# Side-chain swaps in a minibinder against a HepT-like protein

The starting design is an 86-residue minibinder that sets three helices and their neighboring loops against a HepT-like domain-containing protein from Chloroflexota. All structures here are modelled, so every effect on binding is a prediction and not a measurement.

Target sequence: MKNLTAPELKEIALDIEVELKQLARLREEIEKVNALIAKMPDLVEVFYENQALKLHNFYNGCERIFQIVASELNGALPDGYDWHKRLLERMALDHEGRPALISEETARILEKYLAFRHVVRNIYGYELESGRVAQLVAEQEDAWYLFETNVRQFVTWLRDTADQLQ

Starting binder: QEPEPIDKEDLLILLDIAFFFAKVADSPDDDDDDDDFFADFFNPDQIRKLFKKFTKPVFRYLFSDSDGDDDDDVAKKKRAKRRKKR

Folding the sequences together gives this model.
């Protein structure tokens, strides 16, 4: 882990919390669309397209938190082919003086959302598989609970570490 | 059986959906687009098609239910537009 001061650790904790709040709002937006699908079935394809784009942005938001942790605490991002998957895997490991950001269970669940980014790209050439969107949306409440719990424990660790340095 | 009416919360969700599509359509050069391999897949023209695909039937749905007893020519409304701040 880089040699960080107490104020720097607290700033990292705040940056992570800002991203976490944005993700929580995005998750709520995705779920609220479900109520409209039931009321306005003629628009169901557009609602699933909206949810698919938001699921893509949801994973990108999780990855922004990973990038904060990797760059600010470890000083390096993974490189090369498939660096997105390697970044996710590193977040589930104790690494260079910091604990894991997320559990292995959380990482396995988030792999589904990472893989879905590839599916969203293929929407242009093929019809969107609404069943896959619906499945990921239905699973997202549990995925969010685990992710938020893991990340908030990590934020607590950052703040406790900062307090020990003061 | 009668369809369930659109309430205030439903309208806010519809507006959030419309604003989301408009934001993506008006920001083709987002800072993350050059680094995000998948951002190029949803170009501005496709997002504008989705926005139009969304707004026309939403406006018909909202105004057709409220004006269906009175006058059909009142049911046509413009879609909501918002400009993204830069």
């Amino acid at each position: 882990m880089k040699n960080l001061t107490a104020p720097e650790l607290k700033e990292i904790a705040l940056d992570i919390e800002v991203e976490l709040k944005q993700l929580a709002r995005l998750r709520e937006e995705i779920e609220k669309v479900n109520a409209l699908i039931a009321k306005m079935p003629d628009l169901v394809e557009v609602f699933y397209e909206n949810q698919a784009l938001k699921l893509h942005n949801f994973y990108n938001g999780c990855e922004r938190i990973f990038q904060i942790v990797a760059s600010e605490l470890n000083g390096a991002l993974p490189d090369g082919y498939d660096w997105h998957k390697r970044l996710l895997e590193r977040m589930a490991l104790d690494h260079e003086g910091r604990p894991a950001l997320i559990s292995e269970e959380t990482a396995r669940i988030l792999e589904k959302y990472l893989a879905f980014r590839h599916v969203v790209r293929n929407i242009y050439g093929y019809e969107l598989e609404s069943g896959r969107v619906a499945q990921l949306v239905a699973e997202q409440e549990d995925a969010w609970y685990l992710f938020e719990t893991n990340v908030r424990q990590f934020v607590t660790w950052l703040r406790d570490t900062a307090d020990q340095l003061q | 059986q009668e369809p369930e009416p659109i309430d205030k919360e439903d309208l806010l969700i519809l507006l959030d959906i419309a604003f989301f599509f408009a934001k993506v359509a008006d920001s083709p050069d987002d800072d993350d687009d050059d680094d995000d391999f998948f951002a190029d897949f949803f170009n501005p023209d496709q997002i504008r098609k989705l926005f139009k695909k969304f707004t026309k039937p939403v406006f018909r749905y909202l105004f057709s239910d409220s004006d269906g007893d009175d006058d059909d020519d009142v049911a046509k409304k413009k879609r909501a537009k918002r400009r993204k701040k830069r």

On the binder's first helix, Asp10 forms a salt bridge with target Lys39, while Ile13, Leu14, Ile17, Phe20 and Phe21 cover a largely nonpolar surface that includes target Leu36, Met40, Phe47 and Leu53. The second helix brings binder Phe37, Phe38 and Phe41 against target Arg121, and the third lies along target Leu43, Val46 and Glu49.

## p.Ile6Val, p.Phe20Tyr, p.Phe38Lys and p.Gln46Leu

This variant scores about level with the starting design, which remains the running best. In a shifted pose, binder Tyr20 still meets target Leu53 and Lys54, reaches Leu26 and hydrogen-bonds to Asn57. Binder Lys38 loses the old ring's contacts with target His56 and Arg121, while binder Leu46 moves from target Tyr124 to Glu49. Gains and losses may cancel.

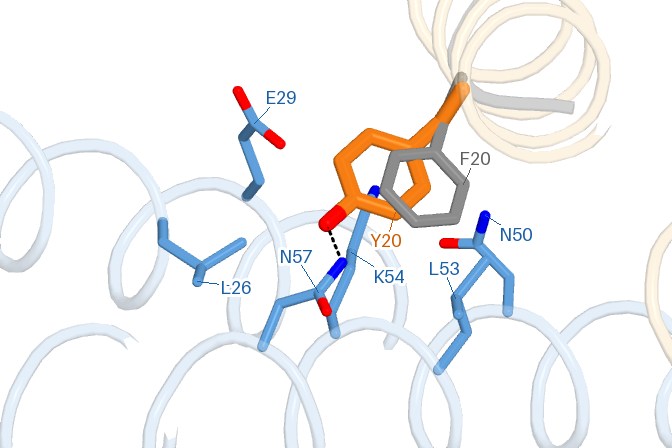
The p.Phe20Tyr swap near target Leu26, Leu53 and Asn57, with the old side chain gray, the new one orange and target residues blue. In every panel, a dashed line is a polar contact in that particular model; the text goes by what most predictions agree on, which may be fewer bonds.

## p.Leu14Glu and p.Ile17Val

Predicted binding is weaker with these two first-helix swaps. Binder Leu14 and Ile17 normally share target Phe47 and cover nearby nonpolar residues. The variant cannot be placed reliably, but a charge and a shorter side chain plausibly suit this greasy patch poorly.

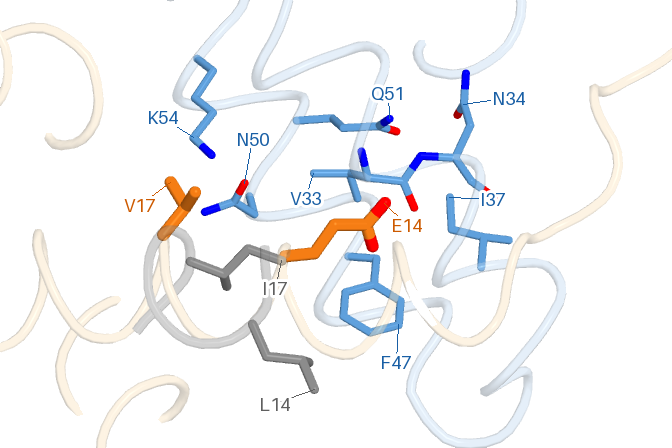
The p.Leu14Glu and p.Ile17Val swaps, overlaid on the earlier pose near target Val33, Phe47 and Asn50.

## p.Ile13Met, p.Phe21Leu, p.Leu50Val and p.Lys53Asn

Together these swaps score below the running best. The original residues, on the first and third helices, touch target Leu36, Val46, Glu49 and Leu53, among others. Smaller side chains may loosen the fit around target Val46, although the new pose is too uncertain to show this.

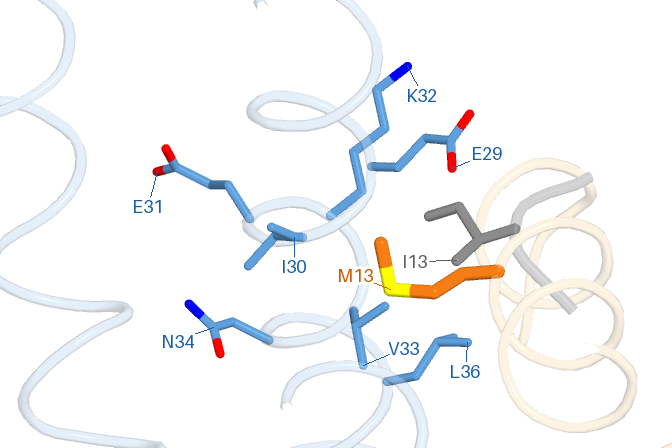
The p.Ile13Met swap, overlaid on the earlier pose beside target Lys32, Val33 and Leu36.

## p.Glu4Lys and p.Leu50Ala

The variant carrying this pair is predicted to bind worse. No dependable pose emerges. Lysine in the binder's opening loop could repel target Lys39, where the glutamate rests, and alanine probably gives up the leucine's packing against target Glu49.

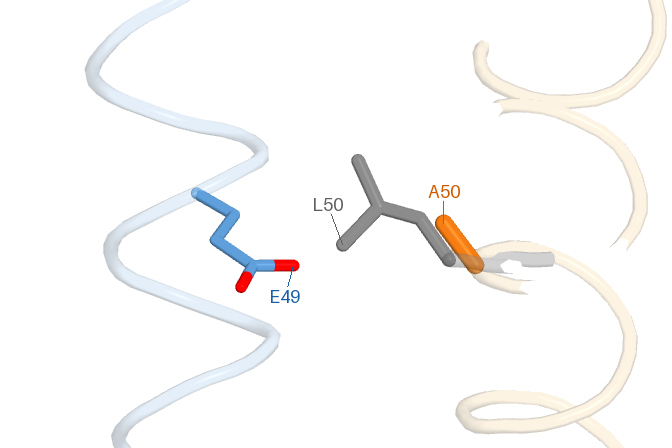
The p.Leu50Ala swap beside target Glu49.

## p.Glu4Val and p.Phe37Leu

The modelled interface improves, and both swaps enter the running best. Binder Val4 lies against target Lys39 as the glutamate does, whereas binder Leu37 lacks the phenylalanine's steady contact with target Arg121. These contacts do not explain the gain.

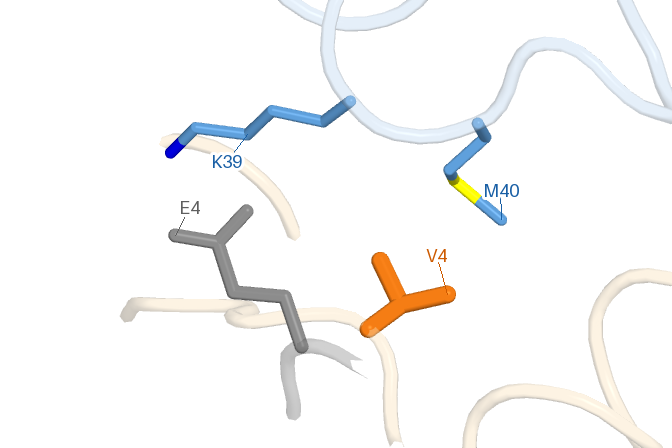
The p.Glu4Val swap near target Lys39 and Met40, with the old binder overlaid on the new pose.

## p.Gln1Ser, p.Asn43Ser, p.Gln46Arg and p.Tyr61Arg

This variant scores above the running best, and all four swaps carry forward. None of the replaced residues holds a steady contact in the preceding design, and neither serine gains one. On the third helix, binder Arg46 now forms a salt bridge with target Glu49, and binder Arg61 meets target Met40.

The pose also shifts. Binder Leu37 reaches target His118, and binder Phe38 leaves target Arg121 for Phe116 and a backbone hydrogen bond with Arg117. The charge pair and the reseated second helix may both contribute, but no swap is tested alone.

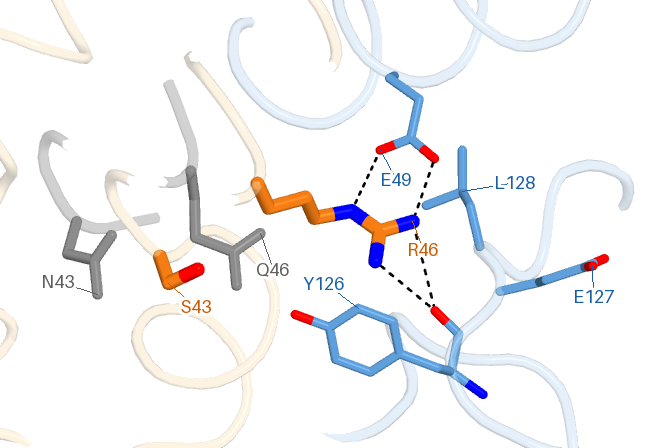
The p.Gln46Arg and p.Asn43Ser swaps with target Glu49, Tyr126, Glu127 and Leu128.

## p.Asp33Glu and p.Phe41Pro

With these swaps the modelled interface deteriorates. In the loop before the second helix, binder Glu33 loses the aspartate's hydrogen bond to target His84 and salt bridge with Arg117, despite having the same charge. Binder Pro41 keeps target Val120 but loses Arg121, Glu127 and Leu128. Proline, which lacks a backbone amide hydrogen, may also distort the helix.

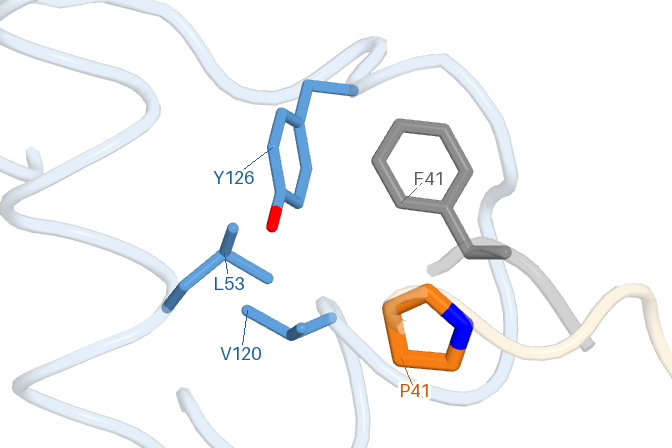
The p.Phe41Pro swap near target Leu53, Val120 and Tyr126, with the old binder overlaid on the new pose.

## p.Phe38Tyr and p.Phe41Glu

Predicted binding is far weaker for this second-helix pair. Binder Phe38 occupies a pocket formed by target Ala52, Leu53, His56, Phe116 and Val120, but in the shifted pose the tyrosine touches only target Arg121. Binder Glu41 loses target Val120 and Leu128. Both swaps add polarity where nonpolar packing seems preferred.

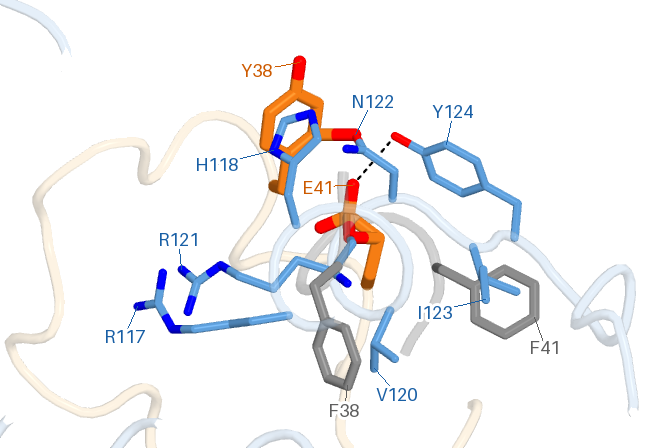
The p.Phe41Glu and p.Phe38Tyr swaps near target Val120, Arg121, Asn122 and Tyr124.

## p.Val4Trp, p.Asp32Arg, p.Phe42Leu and p.Ile47Pro

This combination scores far below the running best. Its placement is unreliable, so the cause is open. Leucine may fail to replace binder Phe42 against target Glu49, Ala52 and Leu53, and proline may disrupt the binder's third helix.

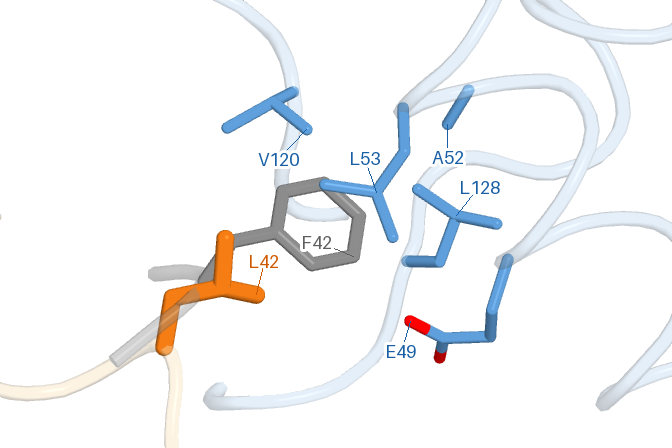
The p.Phe42Leu swap, overlaid on the earlier pose near target Glu49, Ala52 and Leu53.

## p.Phe38Tyr and p.Phe41Leu

The variant with these swaps is predicted to bind much worse. Binder Tyr38 has no stable contact, and binder Leu41 moves onto target Leu53 and His56, part of the vacated pocket. Keeping position 41 nonpolar does not rescue the design, which suggests that the tyrosine hydroxyl is hard to accommodate.

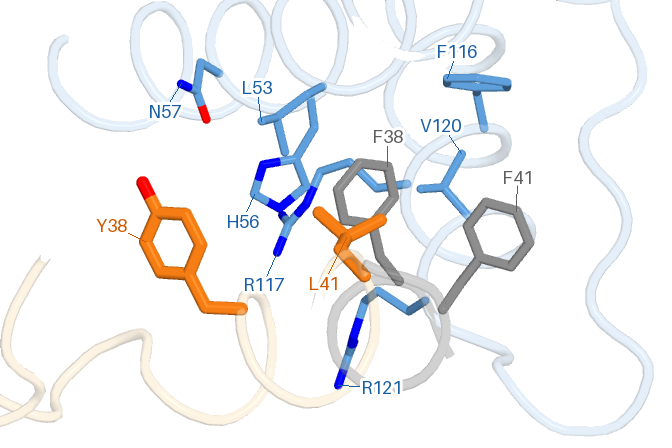
The p.Phe41Leu and p.Phe38Tyr swaps with target Leu53, His56, Phe116 and Val120.

## p.Asp40Asn and p.Phe42Leu

The modelled interface deteriorates sharply with this pair. Binder Asp40 only grazes target Arg121, so asparagine forfeits little direct contact. Binder Leu42 keeps target Leu53 but loses Glu49 and Ala52, and binder Phe38 slips from target Leu53 and Arg117. The ring at position 42 may help brace the second helix.

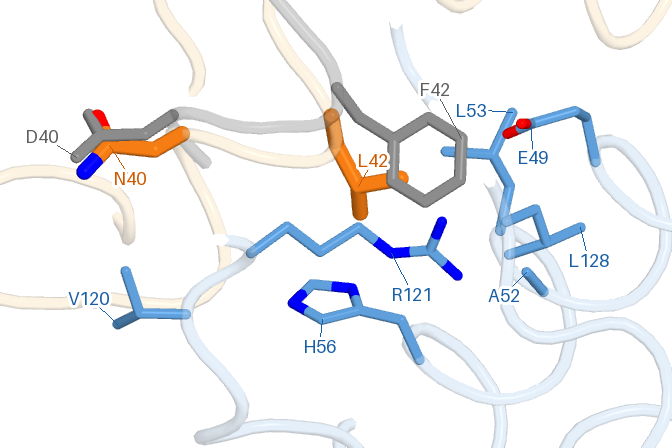
The p.Phe42Leu and p.Asp40Asn swaps near target Glu49, Ala52, Leu53 and Arg121.

## p.Ile13Val, p.Asp40Ala, p.Arg46His and p.Phe54Tyr

These four swaps leave predicted binding much weaker. Binder His46, shorter than arginine and mostly uncharged, loses the salt bridge with target Glu49, and binder Phe41 parts from target Arg121 and Leu128. These losses apparently outweigh the new contacts of binder Val13 with target Val33 and binder Tyr54 with target Phe47.

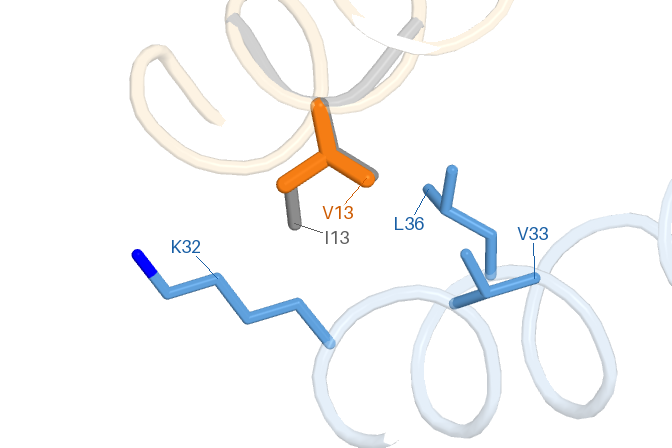
The p.Ile13Val swap against target Lys32, Val33 and Leu36.

## p.Glu9Asp, p.Phe21Met, p.Asp35Tyr and p.Phe38His

The resulting variant scores far below the running best. Binder His38 leaves the pocket for target Tyr124, and binder Met21 retains target Val46 but loses Asn50 and Leu53. Binder Tyr35 finds target Tyr81, which probably cannot offset the packing lost with two phenyl rings.

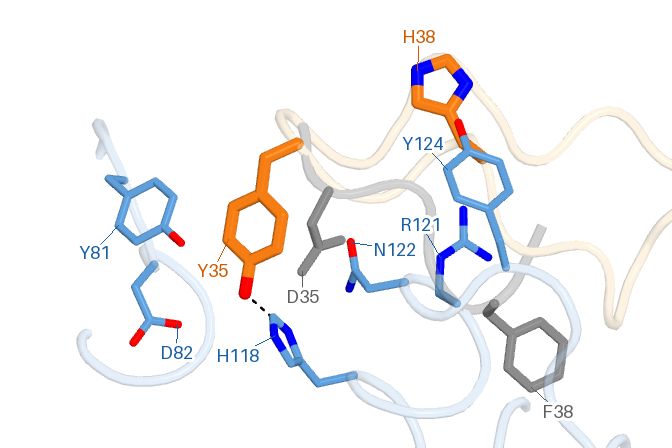
The p.Phe38His and p.Asp35Tyr swaps near target Tyr81, His118 and Tyr124, with the old binder overlaid on the new pose.

## p.Val4Ile, p.Phe20Leu, p.Leu37Asn and p.Leu50Val

This set is predicted to bind far worse. Binder Leu20 and Val50 preserve their predecessors' contacts, but binder Ile4 loses target Lys39 and binder Asn37 loses target His118. The unchanged binder Phe38 also withdraws from target Phe116, Arg117 and Val120, perhaps because asparagine, a poor helix former, unsettles its neighbor.

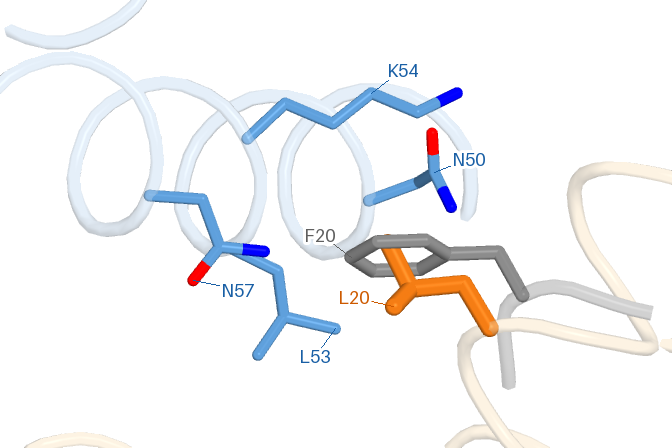
The p.Phe20Leu swap beside target Leu53 and Lys54.

## p.Pro5Ile and p.Phe20Gly

Here the modelled interface deteriorates greatly. Binder Ile5 gains a backbone hydrogen bond to target Lys39, but binder Gly20 loses target Lys54 and only brushes Leu53. Glycine removes the ring and may loosen the first helix. Farther away, the second helix loses contacts with target Phe116, His118 and Arg121.

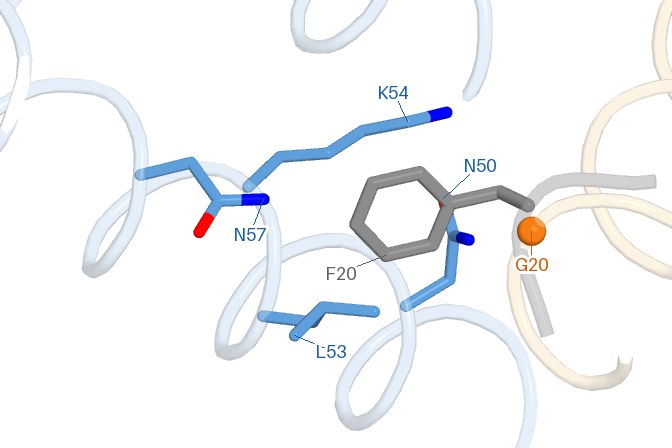
The p.Phe20Gly swap with target Asn50, Leu53, Lys54 and Asn57.

## p.Leu14Met and p.Phe54Ile

Predicted binding is stronger with this pair, which joins the running best. Binder Met14 keeps target Met40 while losing Leu36 and Phe47, and binder Ile54 meets target Val46 as the ring does, so local contacts do not explain the gain. It may arise elsewhere, as binder Asp35 gains a backbone hydrogen bond to target His118 and binder Asp36 settles against target His56. However, binder Phe38 loses its backbone bond with target Arg117, and binder Arg61 leaves target Met40.

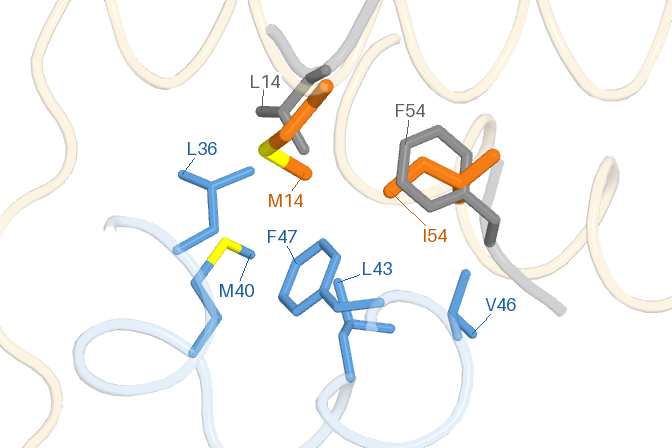
The p.Leu14Met and p.Phe54Ile swaps near target Leu36, Met40, Val46 and Phe47.

## p.Asp10Glu and p.Phe38Tyr

These two swaps score far below the running best. Binder Glu10 preserves the aspartate's contacts, including the salt bridge with target Lys39, although the opening loop loses packing nearby. Binder Tyr38 retains only target His56 from the pocket. The added hydroxyl is the likelier cause, as every variant carrying it scores far lower, though it is never tested alone.

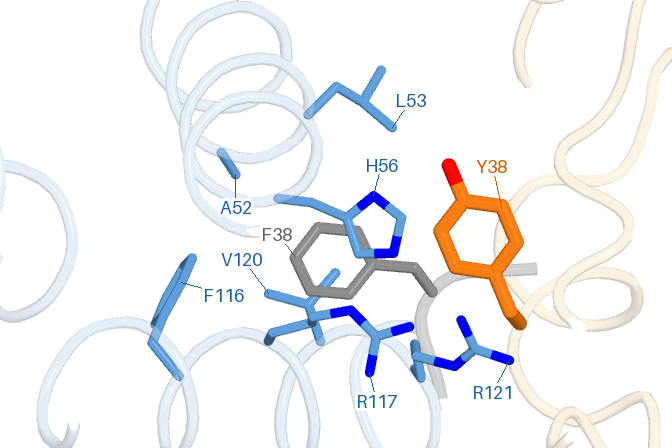
The p.Phe38Tyr swap with target Ala52, Leu53, His56, Phe116 and Val120.

## The final design and what the target favors

The best design combines p.Gln1Ser, p.Glu4Val, p.Leu14Met, p.Phe37Leu, p.Asn43Ser, p.Gln46Arg, p.Phe54Ile and p.Tyr61Arg. It is predicted to bind far better than the start, and its interface is modelled with confidence.

Final binder: SEPVPIDKEDLLIMLDIAFFFAKVADSPDDDDDDDDLFADFFSPDRIRKLFKKITKPVFRRLFSDSDGDDDDDVAKKKRAKRRKKR

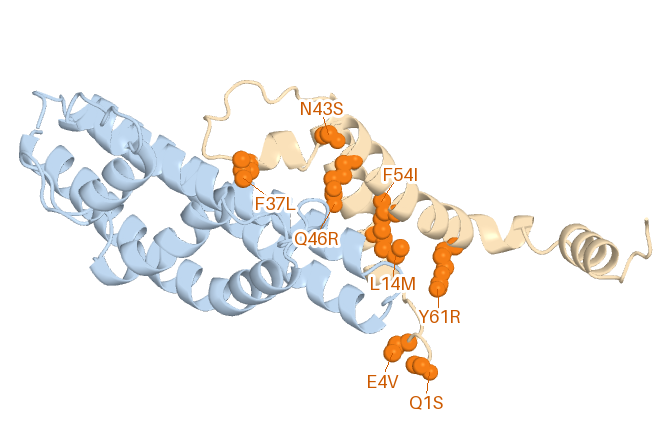
The final complex, with the target pale blue, the binder pale orange and side chains that differ from the start as orange spheres.

The predictions favor phenylalanines at binder positions 38, 41 and 42, covering the surface around target Ala52, Leu53, Phe116 and Val120. Position 38 seems to become demanding once it sits in its pocket, since a variant with lysine there scores about level with the starting design. Around this cluster, the favored polar contacts join binder Arg46 to target Glu49, binder Asp10 to target Lys39, and binder Asp33, Asp35 and Asp36 to target His84, His118 and Arg117, respectively.

The models also favor a nonpolar face at binder positions 13, 14, 17, 20, 21, 50 and 54, with rings at 20 and 21 and room for methionine at 14 and isoleucine at 54. Because the swaps come in groups, the cautions are inferences: avoid tyrosine or histidine at 38, smaller replacements for the rings at 20, 21, 41 and 42, charge on the nonpolar face, loss of the arginine at 46, and proline or glycine within the contacting helices.